Designing a minibinder against an HNH nuclease domain protein

The target is an HNH nuclease domain-containing protein from Bacillaceae, possibly a single domain of it. Its sequence is: MSWFKIDGFKNRLTYFDEDTVVIEVITRDKEHCYNIMIDKHNLPKIVEAGSSVHIMNIAGKYPYAYLVFRNGNGEKILLHRFIINCPKDKVVDHFDFDTLNNRENNLKVCTFGDNSHKKRLTGVGGSKFTIANEKRTQKSGW

The binder is a helical miniprotein of 64 residues that starts as: MLFDEEILKLFSEEERKFLNKVLSYAKKKEFKKAVKVGIKVLDKQGPSYHRTKDYFLEILLYYQ

A model of the two together, with the target as the first chain:
């Protein structure tokens, strides 16, 4: 794999295939390396908005990627929410437990799952944010 | 407040109690306790868990 860097963005990057970029995250202790998959078309907005991508690894078992904003006072956002541009009244989750795969075909946008399901969510968006009908292509190796 | 009141009203009483407990520990920088309260939600799948999972993660990210 051929790694490259973009000026002003901390992480090393590589093309995994025609449509996929991998963002490398190495932990401070240098004991762990995470390879985060994103769609190639999302790379420009990520590097424009953020200075670095990091891992929050909950209990050593559930790694989640987050973006540190370039011009923020340490402001951070979960990478999957940034990629989807998720409004606060909606949620984004991974289709599986592959939380390092942040390609859009592995991300599901959900309404709040309110109940019959409330007037507000049915009025807001008015479009198809439901999980089951978002595009799904094969997930390699998974 | 990490979330506004209008969004909090969309959660059930049980979900709010859960998230407030996580938030209480996270504010005190007792992250092991915050994780312990909420870790089980990360193993769950289904629409009813996605919002609780997402907001649990946001609490941890904000206060870490």
């Amino acid at each position: 794999m051929s790694w490259f860097k973009i000026d002003g963005f901390k992480n090393r990057l590589t093309y995994f295939d025609e449509d996929t970029v991998v963002i490398e995250v190495i932990t401070r202790d240098k004991e762990h390396c995470y390879n985060i998959m994103i769609d190639k078309h999302n790379l420009p907005k990520i590097v424009e908005a953020g200075s670095s991508v990091h891992i929050m690894n909950i209990a050593g078992k559930y790694p989640y990627a987050y973006l540190v904003f370039r011009n923020g006072n340490g402001e951070k956002i979960l990478l999957h929410r940034f990629i989807i541009n998720c409004p606060k009244d909606k949620v984004v989750d991974h289709f599986d437990f592959d939380t390092l795969n942040n390609r859009e075909n592995n991300l599901k946008v959900c309404t709040f799952g309110d109940n019959s399901h409330k007037k507000r969510l049915t009025g807001v968006g008015g479009s198809k944010f439901t999980i089951a009908n978002e595009k799904r292509t094969q997930k390699s190796g998974w | 407040m990490l979330f506004d009141e209008e969004i909090l009203k969309l959660f059930s009483e049980e979900e709010r109690k859960f998230l407030n407990k996580v938030l209480s520990y996270a504010k005190k920088k007792e992250f092991k306790k915050a994780v312990k309260v909420g870790i089980k939600v990360l193993d769950k799948q289904g629409p009813s868990y996605h919002r609780t999972k997402d907001y649990f993660l946001e609490i941890l990210l904000y206060y870490q």

The site includes target strand residues M56, I58, Y62, Y64, Y66, L78, V91 and D93, target H80 and R81 on a helix, and target loop residues K88, D89, F97 and F112. All structures and outcomes here are computed estimates, with no experiment behind them.

Each round makes replacements in the incumbent, the best design so far. Residues belong to the binder unless marked as the target's.

Is the I7D+R51F variant predicted to bind more tightly than the starting design? I7, in helix 1, rests on target K88 and D89. R51, in helix 4, touches target V91 and F112 and hydrogen-bonds to the backbone of target F112 and G113. No, it is predicted to bind far less tightly. No reliable pose emerges. Phenylalanine cannot make arginine's hydrogen bonds, and aspartate may repel target D89.

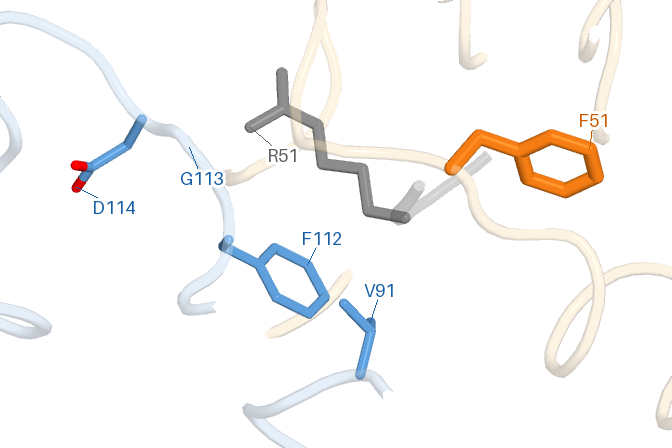
R51F laid onto the earlier pose near target V91, F112 and G113, with the old side chain gray, the new one orange and target residues blue. In every panel, a dashed line is a polar contact in that particular model; the text goes by what most predictions agree on, which may be fewer bonds.

Should we expect improvement from I7L+L57M, which changes I7 beside target K88 and D89, and L57 where helix 4 meets target Y64 and L78? No, expect a large decline. L7 keeps only target D89, while M57 leaves target L78 for target M56 and I58, and the binder shifts. Even conservative replacements may disturb a fit that depends on shape.

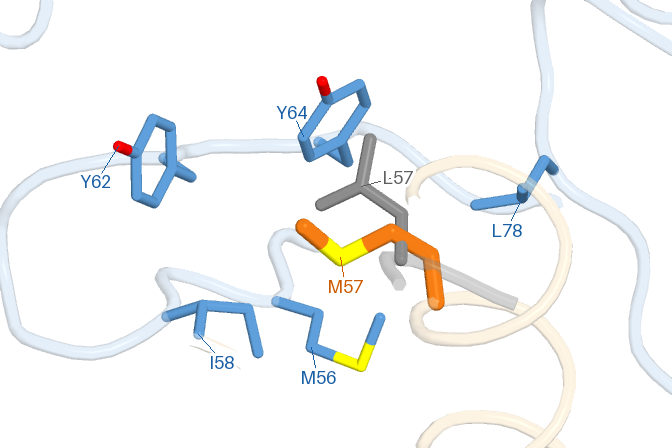
L57M among target M56, I58, Y64 and L78.

Does predicted binding rise after I39A+L42I? Both positions lie in helix 3 against target Y62, and L42 also reaches target I58 and Y64. No, predicted binding stays about flat. A39 only grazes the target, and I42 retains just target Y62. A new salt bridge from D43 to target K61 may offset the lost packing. The incumbent stays.

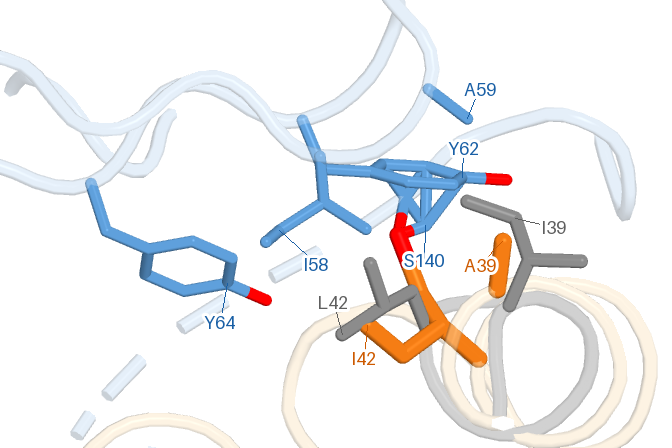
L42I and I39A near target I58, A59, Y62 and Y64, with the old binder laid onto the new pose.

Which is expected to bind more strongly, L42Y+L61F or the incumbent? L42 touches target I58, Y62 and Y64. L61, in helix 4, nestles among target M56, Y66, K76, I77 and L78. The incumbent is predicted to be stronger. Y42 gains a hydrogen bond to target Y64, but D43 loses its bond to target Y62. F61 keeps leucine's neighbors but loses its backbone hydrogen bond to target K76. The larger rings may nudge the binder out of place.

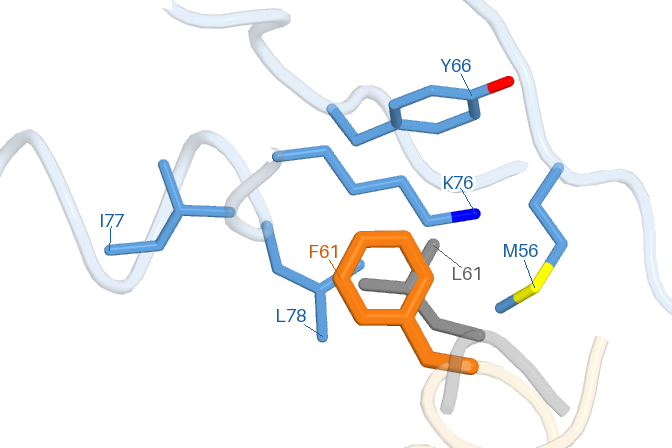
L61F among target M56, Y66, K76, I77 and L78.

Is modeled binding gained or reduced with F11S+L61V? Loop residue F11 leans on target F112, and L61 sits in the patch around target L78. It is reduced, in the prediction. S11 makes no lasting contact, and V61 loses target I77 and the hydrogen bond to target K76. Both smaller side chains probably bury less nonpolar surface.

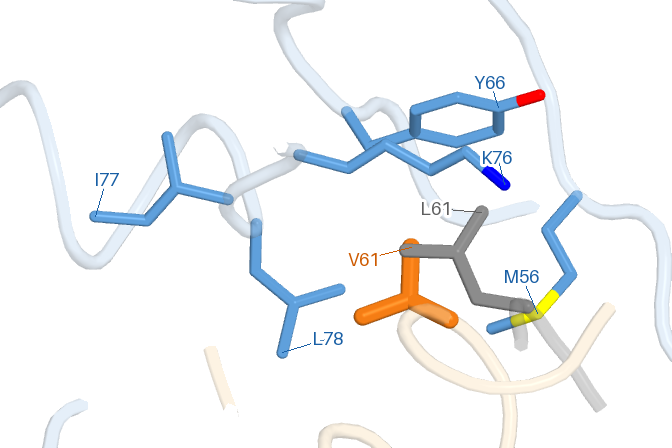
L61V beside target M56, Y66, K76, I77 and L78.

Is L42M+L57S predicted to bind more tightly than the incumbent? Both leucines touch target Y64, with L42 also on target I58 and Y62, and L57 on target L78. No, modeled binding is less tight. M42 gains a backbone hydrogen bond to target Y62 but leaves target I58, and S57 loses target L78. Serine is probably too small and polar for this patch.

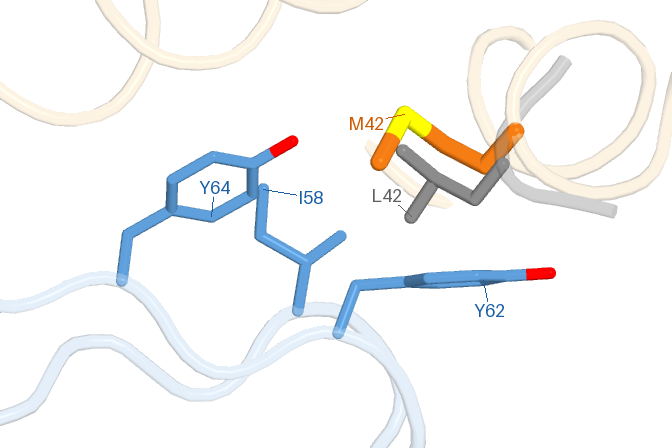
L42M near target I58, Y62 and Y64, with the old binder laid onto the new pose.

If we introduce L10E+D54N, should we expect the binder to improve? L10, in helix 1, touches target F112. D54, in helix 4, forms a salt bridge with target R81 and lies against target V91. No, expect no meaningful change. Both packing contacts survive, and N54 hydrogen-bonds to target R81, suggesting that a similarly sized polar group can stand in for the charge. Neither replacement is kept.

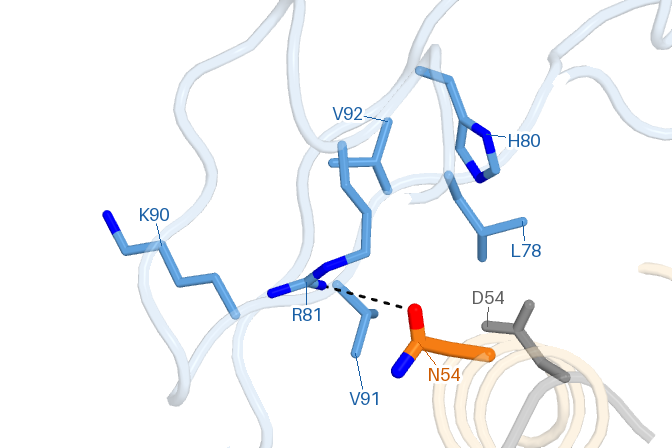
D54N near target H80, R81, V91 and V92.

Does computed binding rise after D54H+L61K, which alters the partner of target R81 and the leucine beside target M56 and L78? No, it is predicted to fall sharply. The binder cannot be placed with confidence. Histidine may fit poorly against arginine, and lysine would bring charge into a largely nonpolar patch.

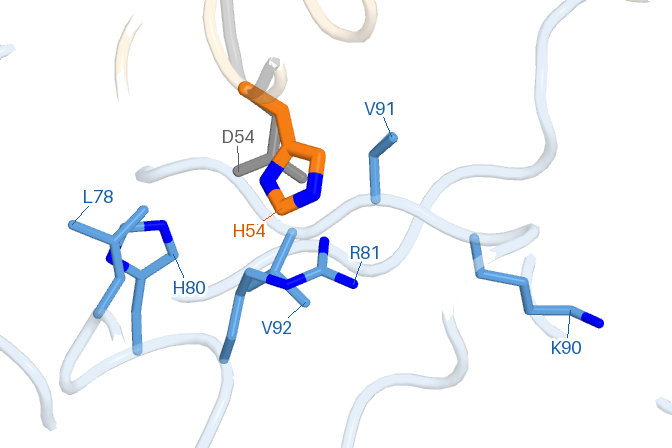
D54H laid onto the earlier pose near target H80, R81 and V91.

Which is predicted to be stronger, I7G+D54W or the incumbent, where I7 touches target K88 and D89, and D54 pairs with target R81? The incumbent, by a wide predicted margin. The variant finds no dependable pose. Glycine removes packing and may loosen helix 1, while tryptophan is probably too bulky for aspartate's place.

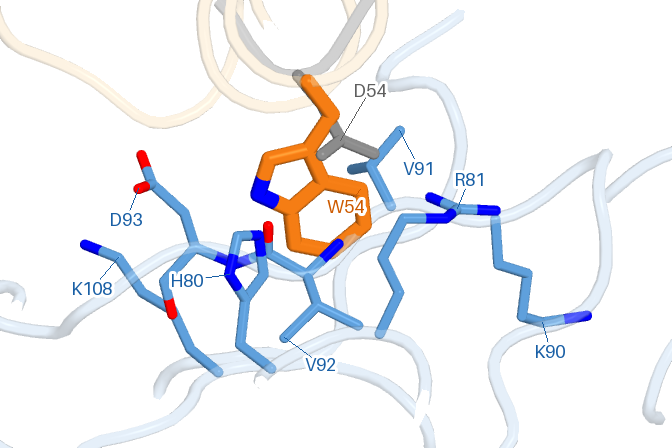
D54W laid onto the earlier pose near target H80, R81, V91 and V92.

Is modeled binding gained or reduced with K53R+L57M? K53, in helix 4, forms a salt bridge with target D93, and L57 rests on target Y64 and L78. Predicted binding is greatly reduced. R53 gives up that bridge to lie against target Y62 and Y64, and M57 again leaves target L78. Both designs containing L57M fare badly, which casts suspicion on it without isolating it.

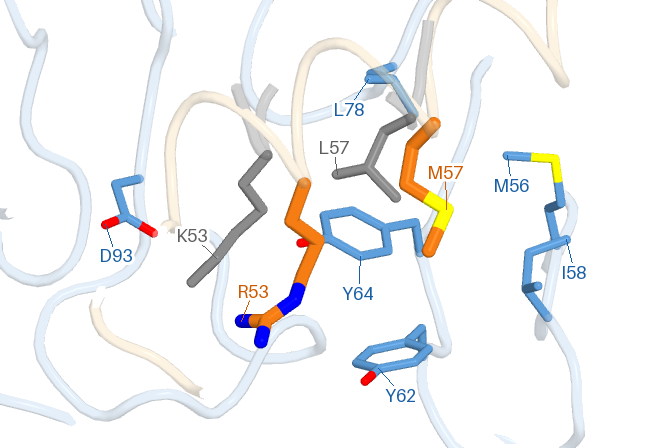
L57M and K53R near target Y62, Y64, L78 and D93.

Which is expected to bind more strongly, L10K+I39K or the incumbent, with L10 on target F112 and I39 on target Y62? Neither, as they look equivalent in the prediction. K10 keeps target F112 and adds a salt bridge to target D89, but K39 lands near the like charge of target K61. Attraction and repulsion may cancel, and the starting design remains the incumbent.

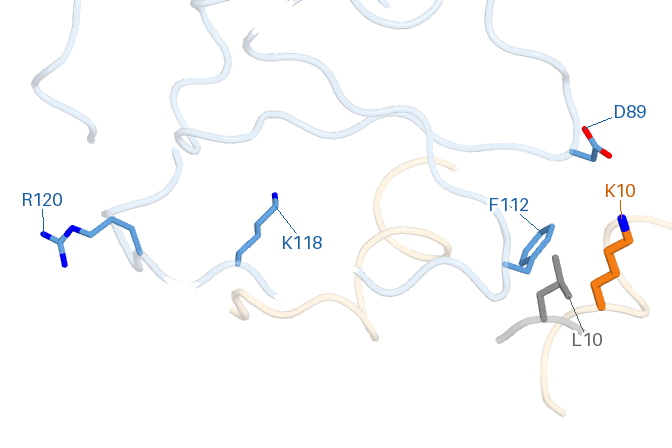
L10K near target D89 and F112.

Is K53Y+Q64K predicted to bind more tightly than the incumbent? K53 pairs with target D93, and the terminal Q64 touches and hydrogen-bonds to target Y66. No, computed binding is far weaker. Y53 only brushes target Y64 and R120. K64 stays against target Y66 but trades that hydrogen bond for a backbone one to target K76. The missing salt bridge and reduced L42 packing may both contribute.

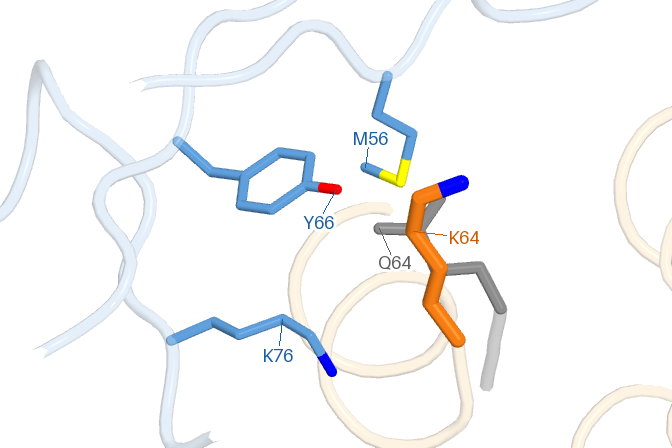
Q64K near target M56, Y66 and K76.

Should we expect improvement from K53L+L57F, replacing the lysine at target D93 and the leucine on target Y64 and L78? No, expect a steep decline. There is no trustworthy pose to inspect, but leucine cannot form a salt bridge, and phenylalanine may crowd the middle of the interface.

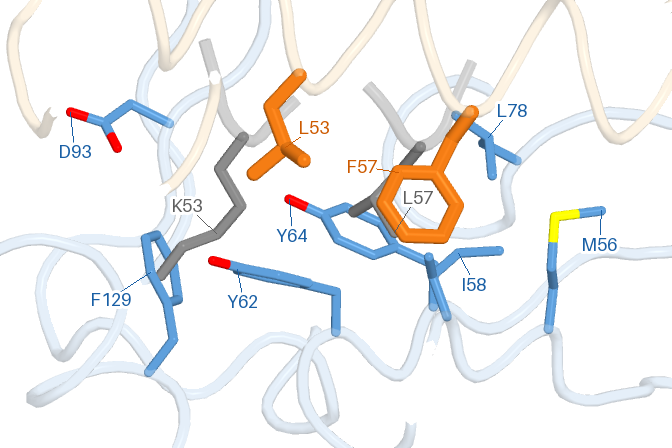
L57F and K53L near target Y64, L78 and D93.

Does computed binding rise after D54P+L60M? D54 pairs with target R81, while L60, further along helix 4, covers target M56 and I58. No, predicted binding falls a long way. The binder's position is left uncertain. Proline is the likelier cause, since it disrupts helices and offers arginine no polar side chain.

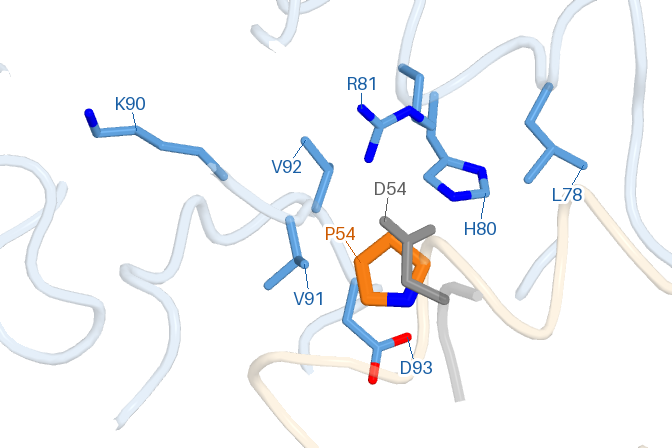
D54P laid onto the earlier pose near target H80, R81 and V91.

Is modeled binding gained or reduced with L10K+F18V? L10 touches target F112, whereas F18, in helix 2, has no regular contact with the target. It is gained, by prediction, and this becomes the incumbent. K10 again pairs with target D89 while resting on target F112, and V18 stays off the interface. As the pose shifts, K53 hydrogen-bonds to the backbone of target V92, F56 meets target I58, and L57 reaches target M56. Lysine's charged tip and nonpolar stem seem to suit this spot, though V18 may help by altering the binder's own packing.

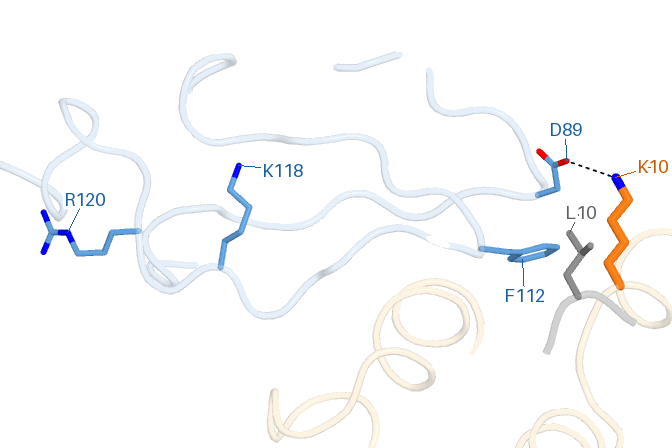
L10K with target D89, F112, K118 and R120.

Is the Q45D+E58M variant predicted to bind more tightly than the new incumbent? Loop residue Q45 now has no stable target contact, while E58, in helix 4, touches target L78 and forms a salt bridge with target R81. Yes, predicted binding is tighter, and both replacements carry forward. D45 stays clear of the target, M58 lies against target R81, and Y49 gains contact with target D93. The contacts do not readily explain a gain despite a lost salt bridge. Perhaps D54 already satisfies the arginine, and methionine is easier to bury than glutamate.

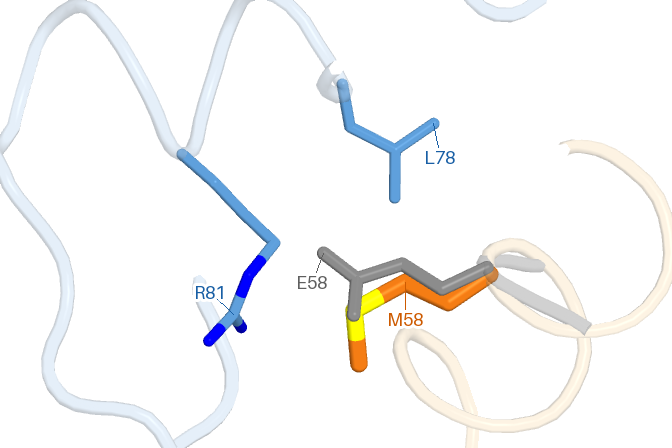
E58M beside target L78 and R81.

If we introduce K10L+K44D, should we expect the binder to improve? K10 engages target D89 and F112, and loop residue K44 now rests on target F97. No, expect a large decline. Both aromatic contacts persist, but the salt bridge to target D89 disappears, as do hydrogen bonds from K53 and Y55 to the backbone of target V92 and D89. New salt bridges, from D4 to target K88 and K53 to target D93, apparently fail to compensate, and K53 nears the like charge of target K118. This supports a role for K10, although K44D may share the blame.

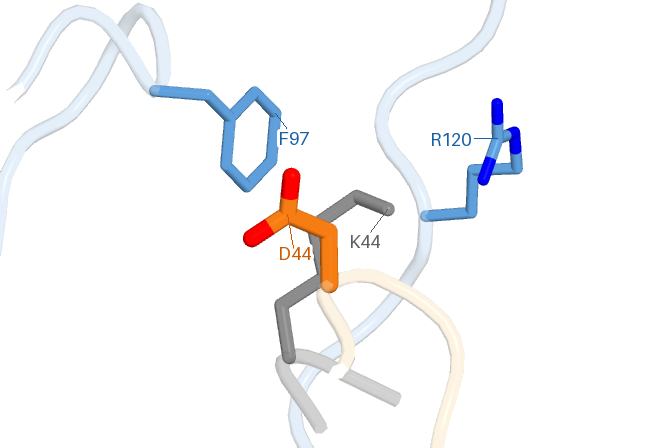
K44D near target F97 and R120.

The best design carries L10K+F18V+Q45D+E58M and is predicted to bind far better than the start, with a confidently modeled interface. Its sequence is: MLFDEEILKKFSEEERKVLNKVLSYAKKKEFKKAVKVGIKVLDKDGPSYHRTKDYFLMILLYYQ

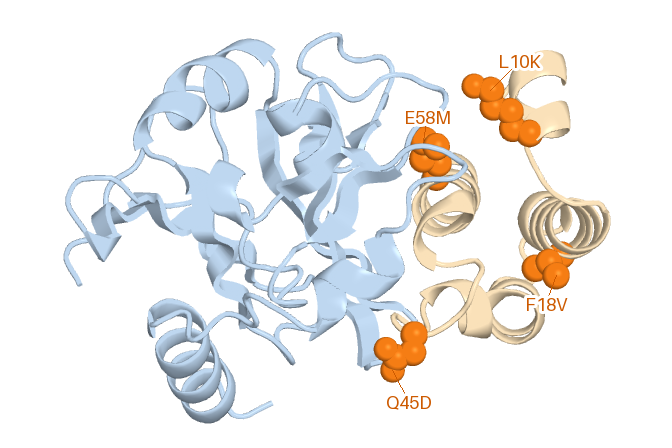
The final complex, with the target pale blue, the binder pale orange and side chains that differ from the start as orange spheres.

The predictions favor an interface carried by helix 4, although paired replacements make each preference an inference. They favor leucines at 57 and 61 against the nonpolar patch around target M56 and L78, lysine at 53 near target V91 and V92, and a small polar residue at 54, aspartate or perhaps asparagine, facing target R81 with methionine at 58 alongside. Y55 supplies hydrogen bonds to the backbone of target K88, D89 and K90. On the flanks, the predictions favor lysine at 10 between target D89 and F112, with I7, F11 and R51 retained nearby, while V35, I39 and L42 cover target I58 and Y62, with some tolerance at 39 and 42. They argue against bulky residues or proline at 54, reshaping either key leucine, putting charge at 61, and giving up the lysine at 53.